Nanobody mutations at the surface of a lipoprotein with a Yx(FWY)xxD motif

The starting design is a nanobody (VHH) of 115 residues that sits against a loop-rich face of a lipoprotein with a Yx(FWY)xxD motif. Structures and outcomes here are all computed rather than measured, so read every effect on binding as a prediction.

Target sequence, possibly one domain of the protein: MLKISSTLKALLTAAALASSGLAFAAEPGMAQDGILTQHSGLTLYTFDKDSGGKSACNDQCAVNWPPLFAEATDKPSGKWTTIKRDDGKMQWAYDGKPVYGYKDDKKAGDKTGDGKGGAWHVVKP

Starting nanobody: EVQLVESGGGLVQAGESLRLSCAASGSISGFGRIGWYRQPPGKQREGVAAIIGDVPFGYAESVKGRFAISKANAKNTVYLQMNSLRPEDTAVYYCKVLQGGDEYWGQGTQVTVSS

The predicted pose of the binder on its target:
């Protein structure tokens, strides 16, 4: 049903007030070697306990798995959208799923978070 | 908490160059976005250039090819090199850091480009 359209209209109204000053759109990540990464090459992950486009990873979880934060005025682009976290901060989502880094990944190409806890997965675009 | 101080603004003639600096009082490493924004006279603040991690990722169309963003992590400083300046580049320029989901703004530096 089109309840999403009503929510999007409200979001577009707020974005329209700010959009003239923030019109350079760039996607926050890209595919590298078949997995989704930030532009730095650091790997992005999804969390199986997330549902309905909401993040279930807060507090210490978010320290270990830093959300890919977005600005309040960032606009959707392609499969990239933004969601509001429980604390009011904005986070990027890819294909409807919030995305995160992993604190122990140190350099481009690290994917040491894949499979952690049976719940954290690299994203294959 | 991050405090940001912009510098390097001034009055220049069209065609000249300026380099802006944004010095941060805390670490600016990690996930997030660091960018330059500007507010032209009588207009809303608009994005100019941004860097995510250590890689530039976006420029406003009006500045592409003329402006370059860079970051020196050891100095906690972000730069905006502005070449081939035009009168329409006249604005207060602001540095912003998005860190841990919080947005931190500098006080701004005035750039005035005369024809």
């Amino acid at each position: 049903m089109l309840k999403i359209s009503s929510t999007l209209k409200a979001l577009l109204t707020a974005a329209a007030l700010a959009s003239s000053g923030l019109a350079f759109a760039a996607e926050p990540g890209m595919a590298q070697d078949g997995i989704l990464t930030q532009h730095s090459g650091l790997t992005l992950y999804t969390f199986d306990k997330d549902s309905g486009g909401k993040s279930a990873c807060n507090d210490q979880c978010a320290v270990n798995w830093p959300p890919l934060f977005a600005e309040a005025t960032d606009k959707p682009s392609g499969k990239w959208t933004t969601i509001k976290r429980d604390d009011g901060k904005m986070q990027w989502a890819y294909d409807g799923k919030p995305v995160y880094g992993y604190k122990d990944d140190k350099k481009a190409g690290d994917k040491t978070g894949d499979g952690k806890g049976g719940a954290w997965h690299v994203v294959k675009p | 908490e991050v405090q940001l101080v912009e510098s390097g603004g001034g009055l220049v003639q069209a065609g000249e160059s300026l380099r802006l600096s944004c010095a941060a009082s805390g670490s600016i490493s990690g996930f997030g976005r660091i960018g330059w924004y500007r507010q032209p006279p009588g207009k809303q603040r608009e994005g100019v250039a941004a860097i995510i991690g250590d890689v530039p990722f976006g420029y406003a169309e009006s500045v592409k090819g003329r402006f370059a963003i860079s970051k020196a992590n050891a100095k906690n400083t972000v730069y905006l090199q502005m070449n081939s300046l035009r009168p329409e580049d006249t604005a207060v320029y602001y540095c912003k850091v998005l860190q841990g989901g919080d947005e931190y703004w500098g006080q701004g530096t005035q750039v005035t480009v005369s024809s």

Numbering runs sequentially along each chain, without an antibody scheme. In the nanobody's CDR1, Phe31 rests against target Gln38, Pro66 and Gly101, while Arg33 forms salt bridges with target Glu71 and Asp74. Glu71 also takes a hydrogen bond from framework Tyr37 and a salt bridge from Lys96 of CDR3. In CDR2, Ala50, Ile52, Val55 and Phe57 lie against target Phe24, Pro28, His39 and Ala26, respectively.

Further along CDR3, Leu98 covers target Phe69, Ala70 and Glu71. Target Lys89, on a strand, hydrogen-bonds to the backbone of nanobody Gly100 and pairs with nanobody Asp102. Nanobody Glu103 hydrogen-bonds to the backbone of target Ala72, close to the like-charged Glu71. All mutations below are in the nanobody, and each variant is made from, and compared with, the best design so far.

1. What does p.Ile34Met do in CDR1? The variant ranks about the same, so the starting design stays. Neither isoleucine nor methionine makes a lasting contact with the target. Exchanging one hydrophobic side chain for another away from the interface appears to matter little.

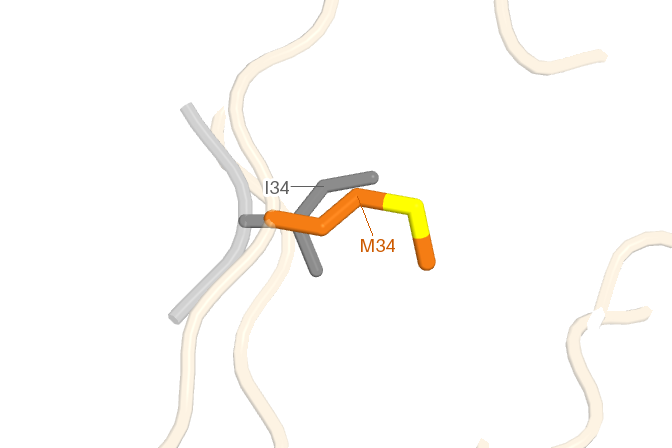
Close-up of p.Ile34Met, with no target residue near enough to draw; in the close-ups the old side chain is gray, the new one orange and target residues blue. These views use one predicted model apiece and draw its polar contacts as dashes; the text follows the consensus of the predictions, so the two can differ.

2. How does p.Phe57His + p.Gly100Phe + p.Gly101Leu fare across CDR2 and CDR3? It ranks far worse and is dropped. Previously Phe57 lay against target Ala26, the Gly100 backbone bonded to target Lys89, and nanobody Gly101 grazed target Phe69 and Lys89. The variant cannot be placed reliably, so its contacts are unknown. Bulky residues in place of two glycines may distort CDR3, but the more polar ring at 57 could also contribute.

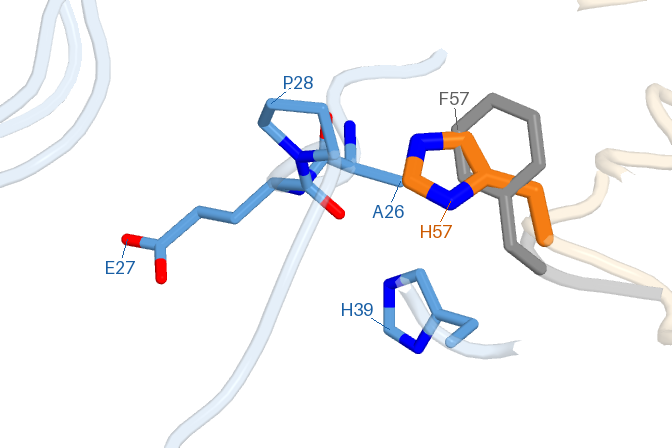
The p.Phe57His site beside target Ala26, Glu27, Pro28 and His39, with the variant laid onto the earlier pose.

3. What follows from p.Leu98Ile in CDR3? Predicted affinity is far lower, and leucine stays. Leu98 fits against target Phe69, Ala70 and Glu71, whereas the isoleucine variant has no dependable binding arrangement. The two residues are equal in size and similarly hydrophobic, which suggests that shape matters: isoleucine branches right next to the backbone, leucine one carbon further out.

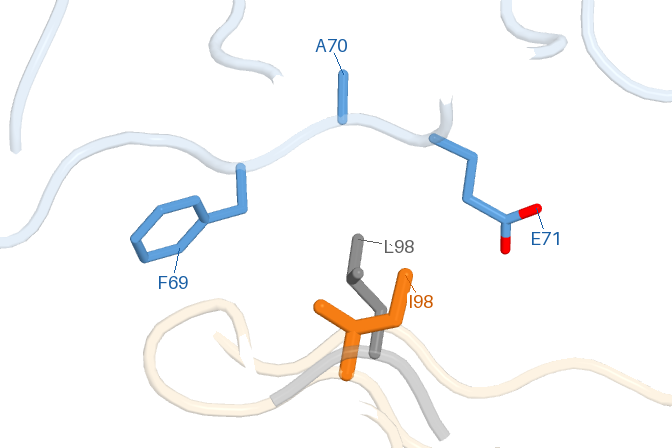
The p.Leu98Ile site with target Phe69, Ala70 and Glu71.

4. Where does p.Phe31Val + p.Phe57Tyr + p.Gly58Asp rank? This CDR1 and CDR2 variant is far inferior by the score and is set aside. Phe31 had rested on target Gln38, Pro66 and Gly101, Phe57 on target Ala26, and Gly58 had only brushed target Phe24 and Ala26. No trustworthy pose emerges. Removing a ring at 31 or adding polar groups beside a nonpolar patch could each be costly, and this variant cannot separate them.

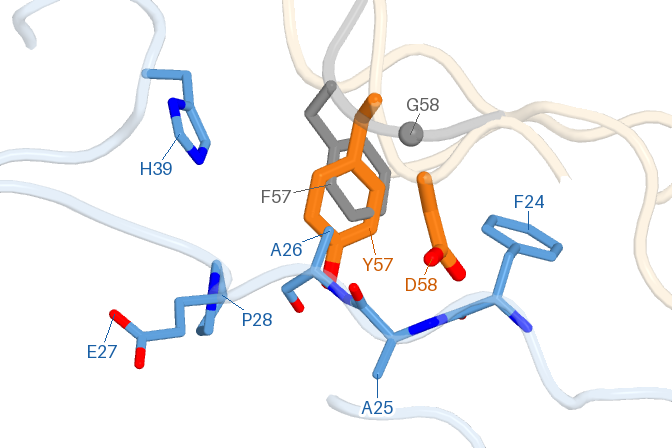
The p.Phe57Tyr + p.Gly58Asp sites along target Phe24 to Pro28 and His39, with the variant laid onto the earlier pose.

5. What is the effect of p.Gly101Arg in CDR3? It is predicted to impair binding greatly, so glycine is retained. Nanobody Gly101 makes only glancing contact with target Phe69 and Lys89, yet with arginine the model finds no convincing placement. The loop may need glycine's small size or backbone freedom, and a positive charge near Lys89 could add to the difficulty.

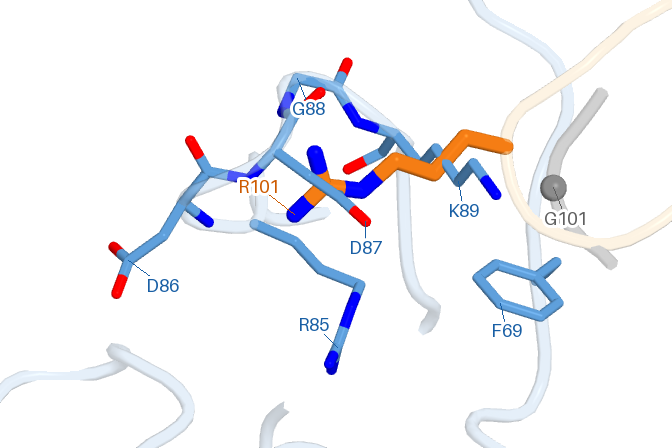
The p.Gly101Arg site near target Phe69 and Arg85 to Lys89, with the variant laid onto the earlier pose.

6. How does p.Ile52Tyr fare in CDR2? It ranks better and becomes the best design so far. Isoleucine lay against target Pro28, while tyrosine reaches target Leu68. Elsewhere, nanobody Leu98 loses its packing against target Glu71. The longer aromatic side chain probably covers hydrophobic surface that isoleucine cannot reach, enough to outweigh that loss.

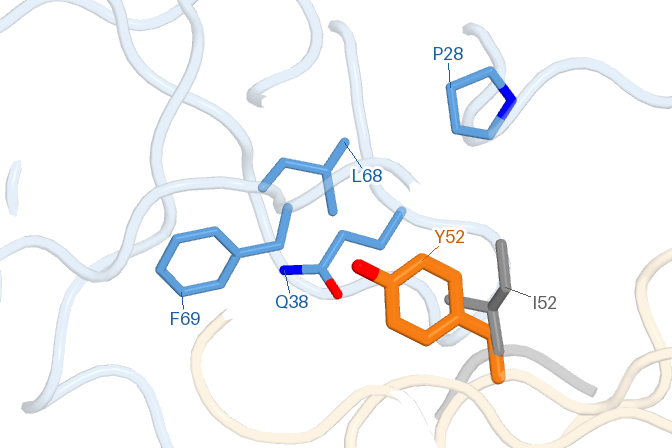
The p.Ile52Tyr site with target Pro28, Gln38, Leu68 and Phe69.

7. What happens with p.Val55Gly in CDR2? Predicted affinity is lower, and valine stays. Val55 sat against target His39 and Ser40, but glycine hardly reaches His39, and the nanobody shifts. Its Pro56 picks up His39 and its Leu98 regains target Glu71, while Tyr52 leaves target Leu68 and Phe57 leaves target Ala26. In this background, the cost may come from displacing those aromatic neighbors more than from losing valine's own contacts.

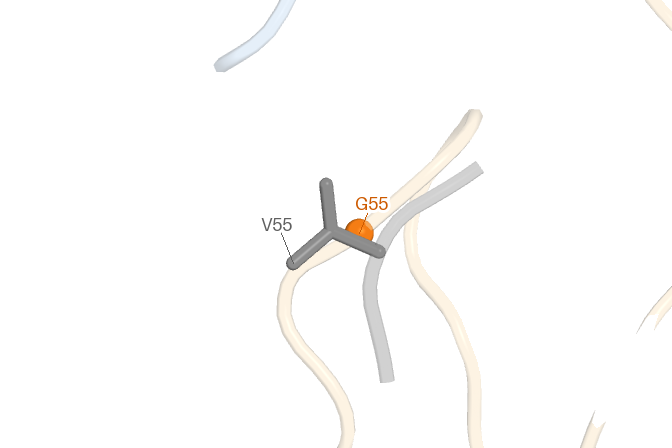
The p.Val55Gly site, with the old nanobody laid onto the new pose and no target residue near enough to draw.

8. What does p.Leu98Lys do in CDR3? The variant ranks far worse and is discarded. Leucine was nestled against target Phe69 and Ala70, and with lysine there is no reliable complex to inspect. Although acidic Glu71 is nearby on the target, a flexible, charged chain seems a poor match for this nonpolar spot. Together with the isoleucine result, this suggests a need for both leucine's character and its shape.

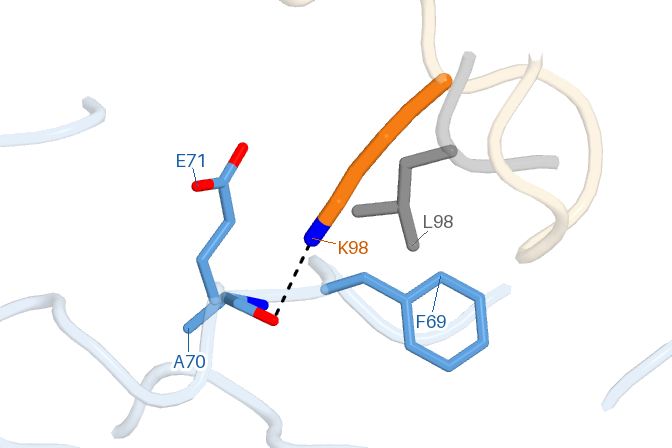
The p.Leu98Lys site with target Phe69, Ala70 and Glu71.

9. How does p.Phe57Trp compare in CDR2? Predicted affinity is essentially unchanged, so Phe57 remains. Phenylalanine touched target Ala26 and His39. Tryptophan keeps both, extends to target Phe24 and Glu27, and hydrogen-bonds to the Glu27 backbone, while nanobody Leu98 recovers its contact with target Glu71. There is evidently room for a larger ring, but the contacts do not explain why it brings no gain.

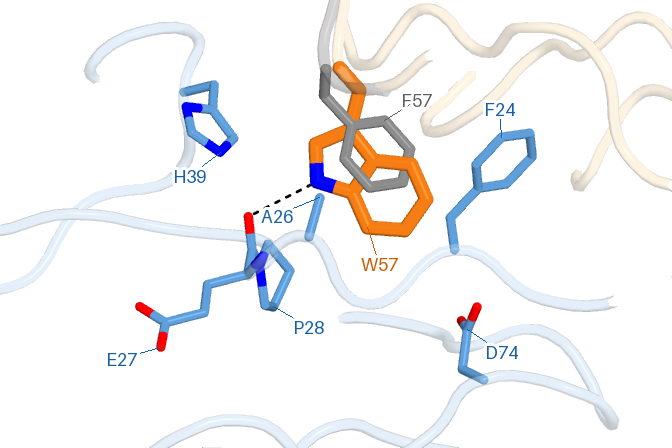
The p.Phe57Trp site with target Phe24, Ala26, Glu27, Pro28, His39 and Asp74, with the old nanobody laid onto the new pose.

10. What comes of p.Gly58Pro + p.Leu98Val + p.Asp102Glu, in CDR2 and CDR3? The combination is predicted to weaken binding sharply and is not kept. Gly58 had skimmed target Phe24 and Ala26, Leu98 had covered target Phe69 and Ala70, and Asp102 had paired with target Lys89. The variant's placement is too uncertain to read. Valine branches early, like the isoleucine tried at 98, but a rigid proline or a longer acidic side chain might also be responsible.

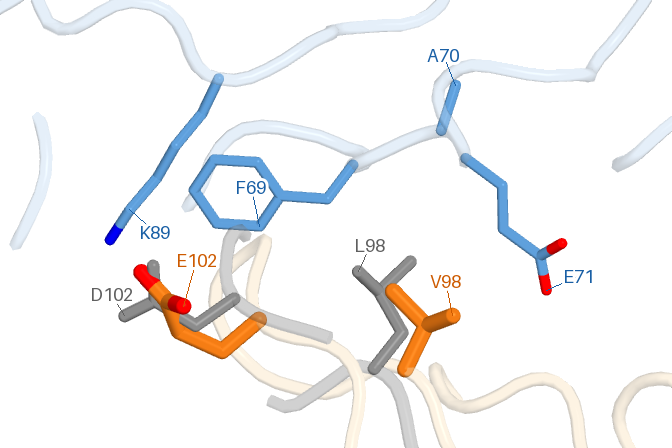
The p.Leu98Val + p.Asp102Glu sites with target Phe69, Ala70, Glu71 and Lys89.

11. Where does p.Gly32Ser + p.Tyr52Ile + p.Val55Gly stand? This CDR1 and CDR2 variant ranks worse, and the best design so far is unchanged. Position 32 makes no stable target contact either way. Residue 52 moves from target Leu68 to Ala26, and Gly55 keeps only a trace of valine's contact with target His39 and Ser40. As the pose shifts, nanobody Pro56 meets His39 and Phe57 leaves Ala26. The rearrangement resembles that in variant 7, though no single mutation can be blamed.

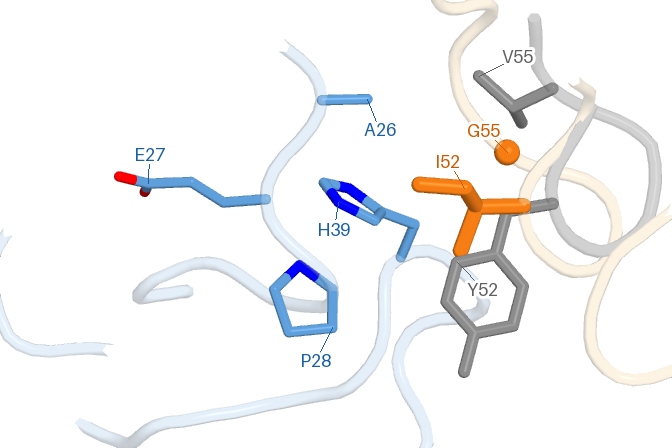
The p.Tyr52Ile + p.Val55Gly sites with target Ala26, Glu27, Pro28 and His39, with the old nanobody laid onto the new pose.

12. What is the effect of p.Gly30Val in CDR1? It is predicted to improve binding greatly and joins Tyr52 in the best design so far. Glycine had no persistent target contact, whereas valine settles against target Leu42. Neighboring Phe31 gains target Lys103, while nanobody Leu98 lets go of target Ala70. Valine probably helps by covering a hydrophobic side chain, and it may also stiffen the loop that presents Phe31.

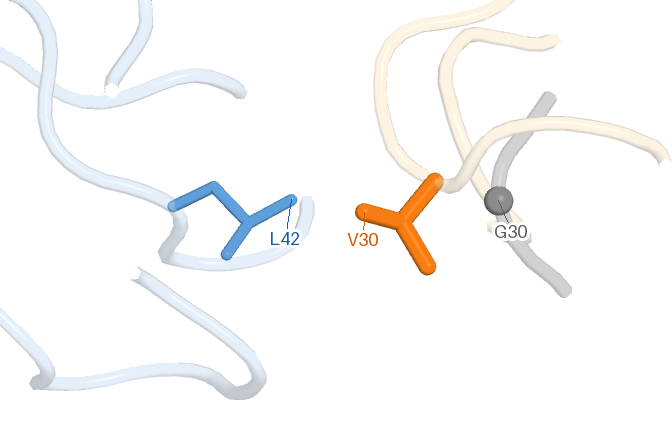
The p.Gly30Val site with target Leu42, with the old nanobody laid onto the new pose.

13. How does p.Phe31Gly fare in CDR1? Predicted affinity is far lower, so phenylalanine stays. Its ring now sits among target Leu42, Pro66, Gly101, Tyr102 and Lys103, while glycine merely grazes target Gln38 and Leu42. Nanobody Tyr37, Tyr52 and Val55 also lose their packing against target Glu71, Leu68 and Ser40, respectively. Such widespread losses suggest that Phe31 anchors the interface.

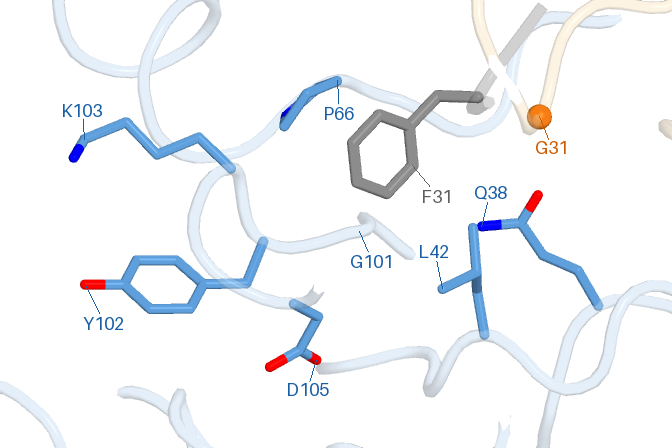
The p.Phe31Gly site with target Gln38, Leu42, Pro66, Gly101, Tyr102, Lys103 and Asp105.

14. What follows from p.Phe57Val in CDR2? The variant is far inferior by the score and is dropped. Phenylalanine now spans target Phe24, Ala26, Glu27 and Pro28, but valine rests on target His39 in a shifted pose. Nanobody Leu98 regains target Ala70. However, Phe31 loses target Tyr102, and Tyr52 loses the hydrogen bonds it makes in the best design so far, to target Trp92 and the Phe69 backbone. Since tryptophan was tolerated, a broad ring at 57 probably helps hold the nanobody's orientation.

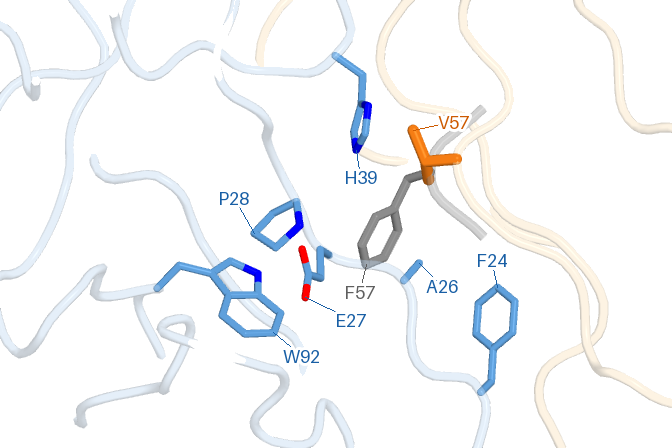
The p.Phe57Val site with target Phe24, Ala26, Glu27, Pro28, His39 and Trp92.

15. What does p.Arg33His do in CDR1? It ranks far worse, and arginine is retained. Histidine still touches and hydrogen-bonds to target Glu71, but the salt bridges to Glu71 and Asp74 disappear. The nanobody moves: Tyr37 trades its packing on Glu71 for target Phe24, Phe57 gains target His39, Leu98 gains target Ala70, and Phe31 loses target Tyr102 and Lys103. Shorter and mostly uncharged, histidine apparently cannot serve both acidic residues.

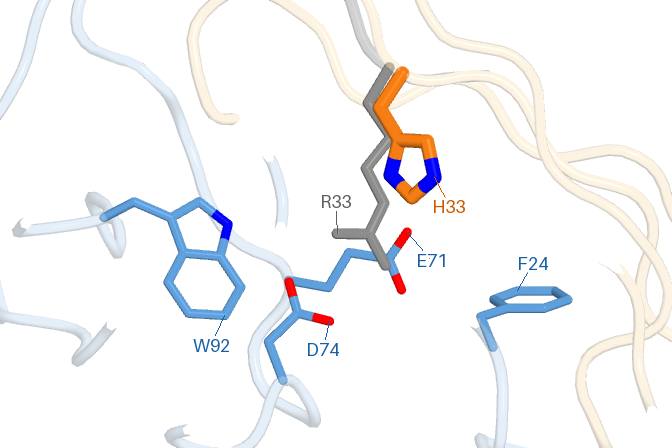
The p.Arg33His site with target Phe24, Glu71, Asp74 and Trp92.

16. How does p.Tyr59Met compare in CDR2? Predicted affinity is lower, so Tyr59 remains. Both side chains make only marginal contact with target Phe24, and the contacts therefore do not account for the result. Tyrosine may support the nanobody's own structure here.

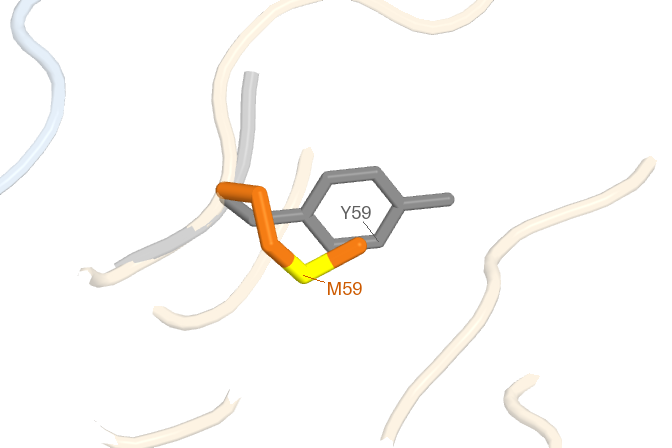
The p.Tyr59Met site, with the old nanobody laid onto the new pose and no target residue near enough to draw.

17. What happens with p.Gly101Ala in CDR3? It is predicted to weaken binding and is not carried forward. Glycine lightly touched target Phe69 and Lys89. Alanine makes a backbone hydrogen bond to Lys89, but nanobody Asp102 loses its salt bridge to that lysine, apparently a poor exchange. With the arginine result, this suggests that even a small side chain disturbs the loop and that charge is not the whole explanation.

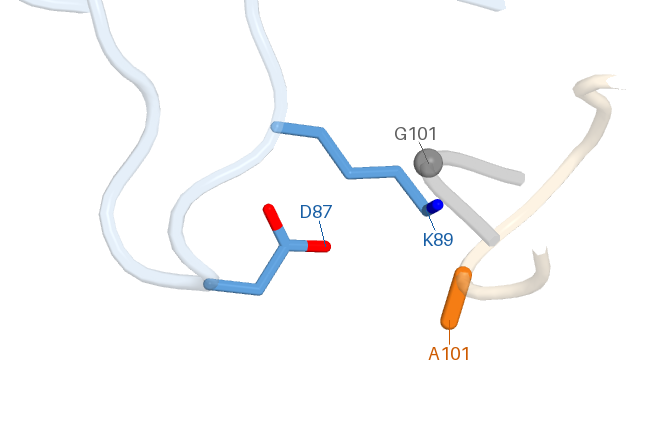
The p.Gly101Ala site with target Asp87 and Lys89, with the old nanobody laid onto the new pose.

18. Where does p.Tyr52Ile rank in CDR2? This reversion ranks far worse, so tyrosine stays. Tyr52 lies against target Pro28 and Leu68 and hydrogen-bonds to target Trp92 and the Phe69 backbone. Isoleucine scarcely reaches target Pro28 and Gln38. In agreement with variant 6, the site appears to suit a long aromatic side chain, whose hydroxyl here supplies bonds that isoleucine cannot.

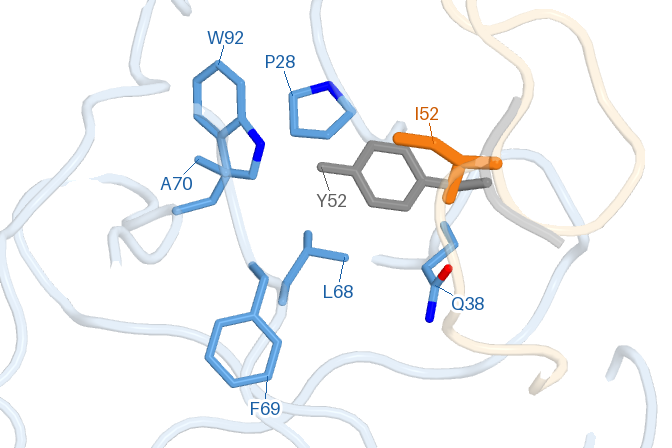
The p.Tyr52Ile site with target Pro28, Gln38, Leu68, Phe69, Ala70 and Trp92.

19. What comes of p.Gly32Ala + p.Ile34Met + p.Val55Gly, in CDR1 and CDR2? Predicted affinity is higher, and all three mutations are carried forward. Positions 32 and 34 have no lasting target contact before or after, and Gly55 only brushes target His39 and Ser40, where valine had packed. Nanobody Phe57 gains His39 and loses target Glu27, while Tyr37 loses its packing on target Glu71. These contacts do not explain the gain, and no one mutation can take credit. Met34 alone was neutral and Gly55 alone ranked worse, both in earlier backgrounds, so their effects may depend on context.

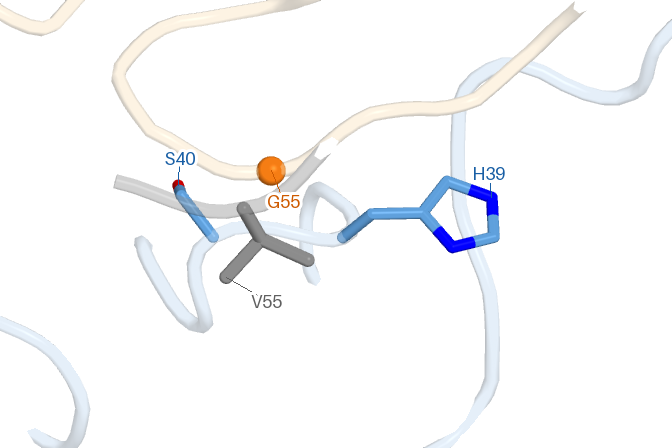
The p.Val55Gly site with target His39 and Ser40.

Variant 19 is the best design overall. It carries p.Gly30Val + p.Gly32Ala + p.Ile34Met + p.Ile52Tyr + p.Val55Gly, ranks far better than the start and has a confidently modeled interface.

Final nanobody: EVQLVESGGGLVQAGESLRLSCAASGSISVFARMGWYRQPPGKQREGVAAIYGDGPFGYAESVKGRFAISKANAKNTVYLQMNSLRPEDTAVYYCKVLQGGDEYWGQGTQVTVSS

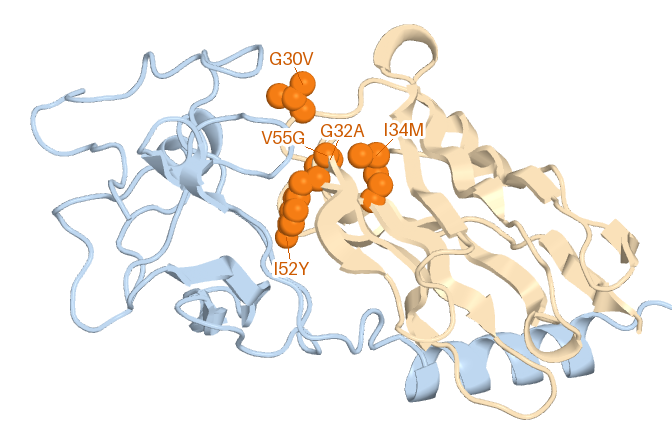
The whole final complex, with the target pale blue, the nanobody pale orange and side chains that differ from the start shown as orange spheres.

Against this target, the predictions favor well-fitted hydrophobic side chains around a charged center. In CDR1, they favor valine at 30 against target Leu42, and phenylalanine at 31 among target Leu42, Pro66 and Gly101 to Lys103. In CDR2, they favor tyrosine at 52, covering target Pro28 and Leu68 and bonding to Trp92 and the Phe69 backbone. Position 57 suits phenylalanine or tryptophan near target Pro28 and His39.

The target's Glu71 and Asp74 call for a long positive side chain, arginine at 33. Nanobody Lys96 and Tyr37 also engage Glu71, and like-charged Glu103 remains nearby, but none of these three was varied. In CDR3, the predictions favor leucine at 98 against target Phe69, and glycine at 101, with the Gly100 backbone and Asp102 holding target Lys89.

The changes to avoid, on these predictions, are removing the rings at 31, 52, 57 or 59, replacing Arg33 with histidine, putting an early-branching or charged residue at 98, and adding a side chain at 101. Glycine at 55 is favored only in the combination with Ala32 and Met34, in a design that already has Val30 and Tyr52.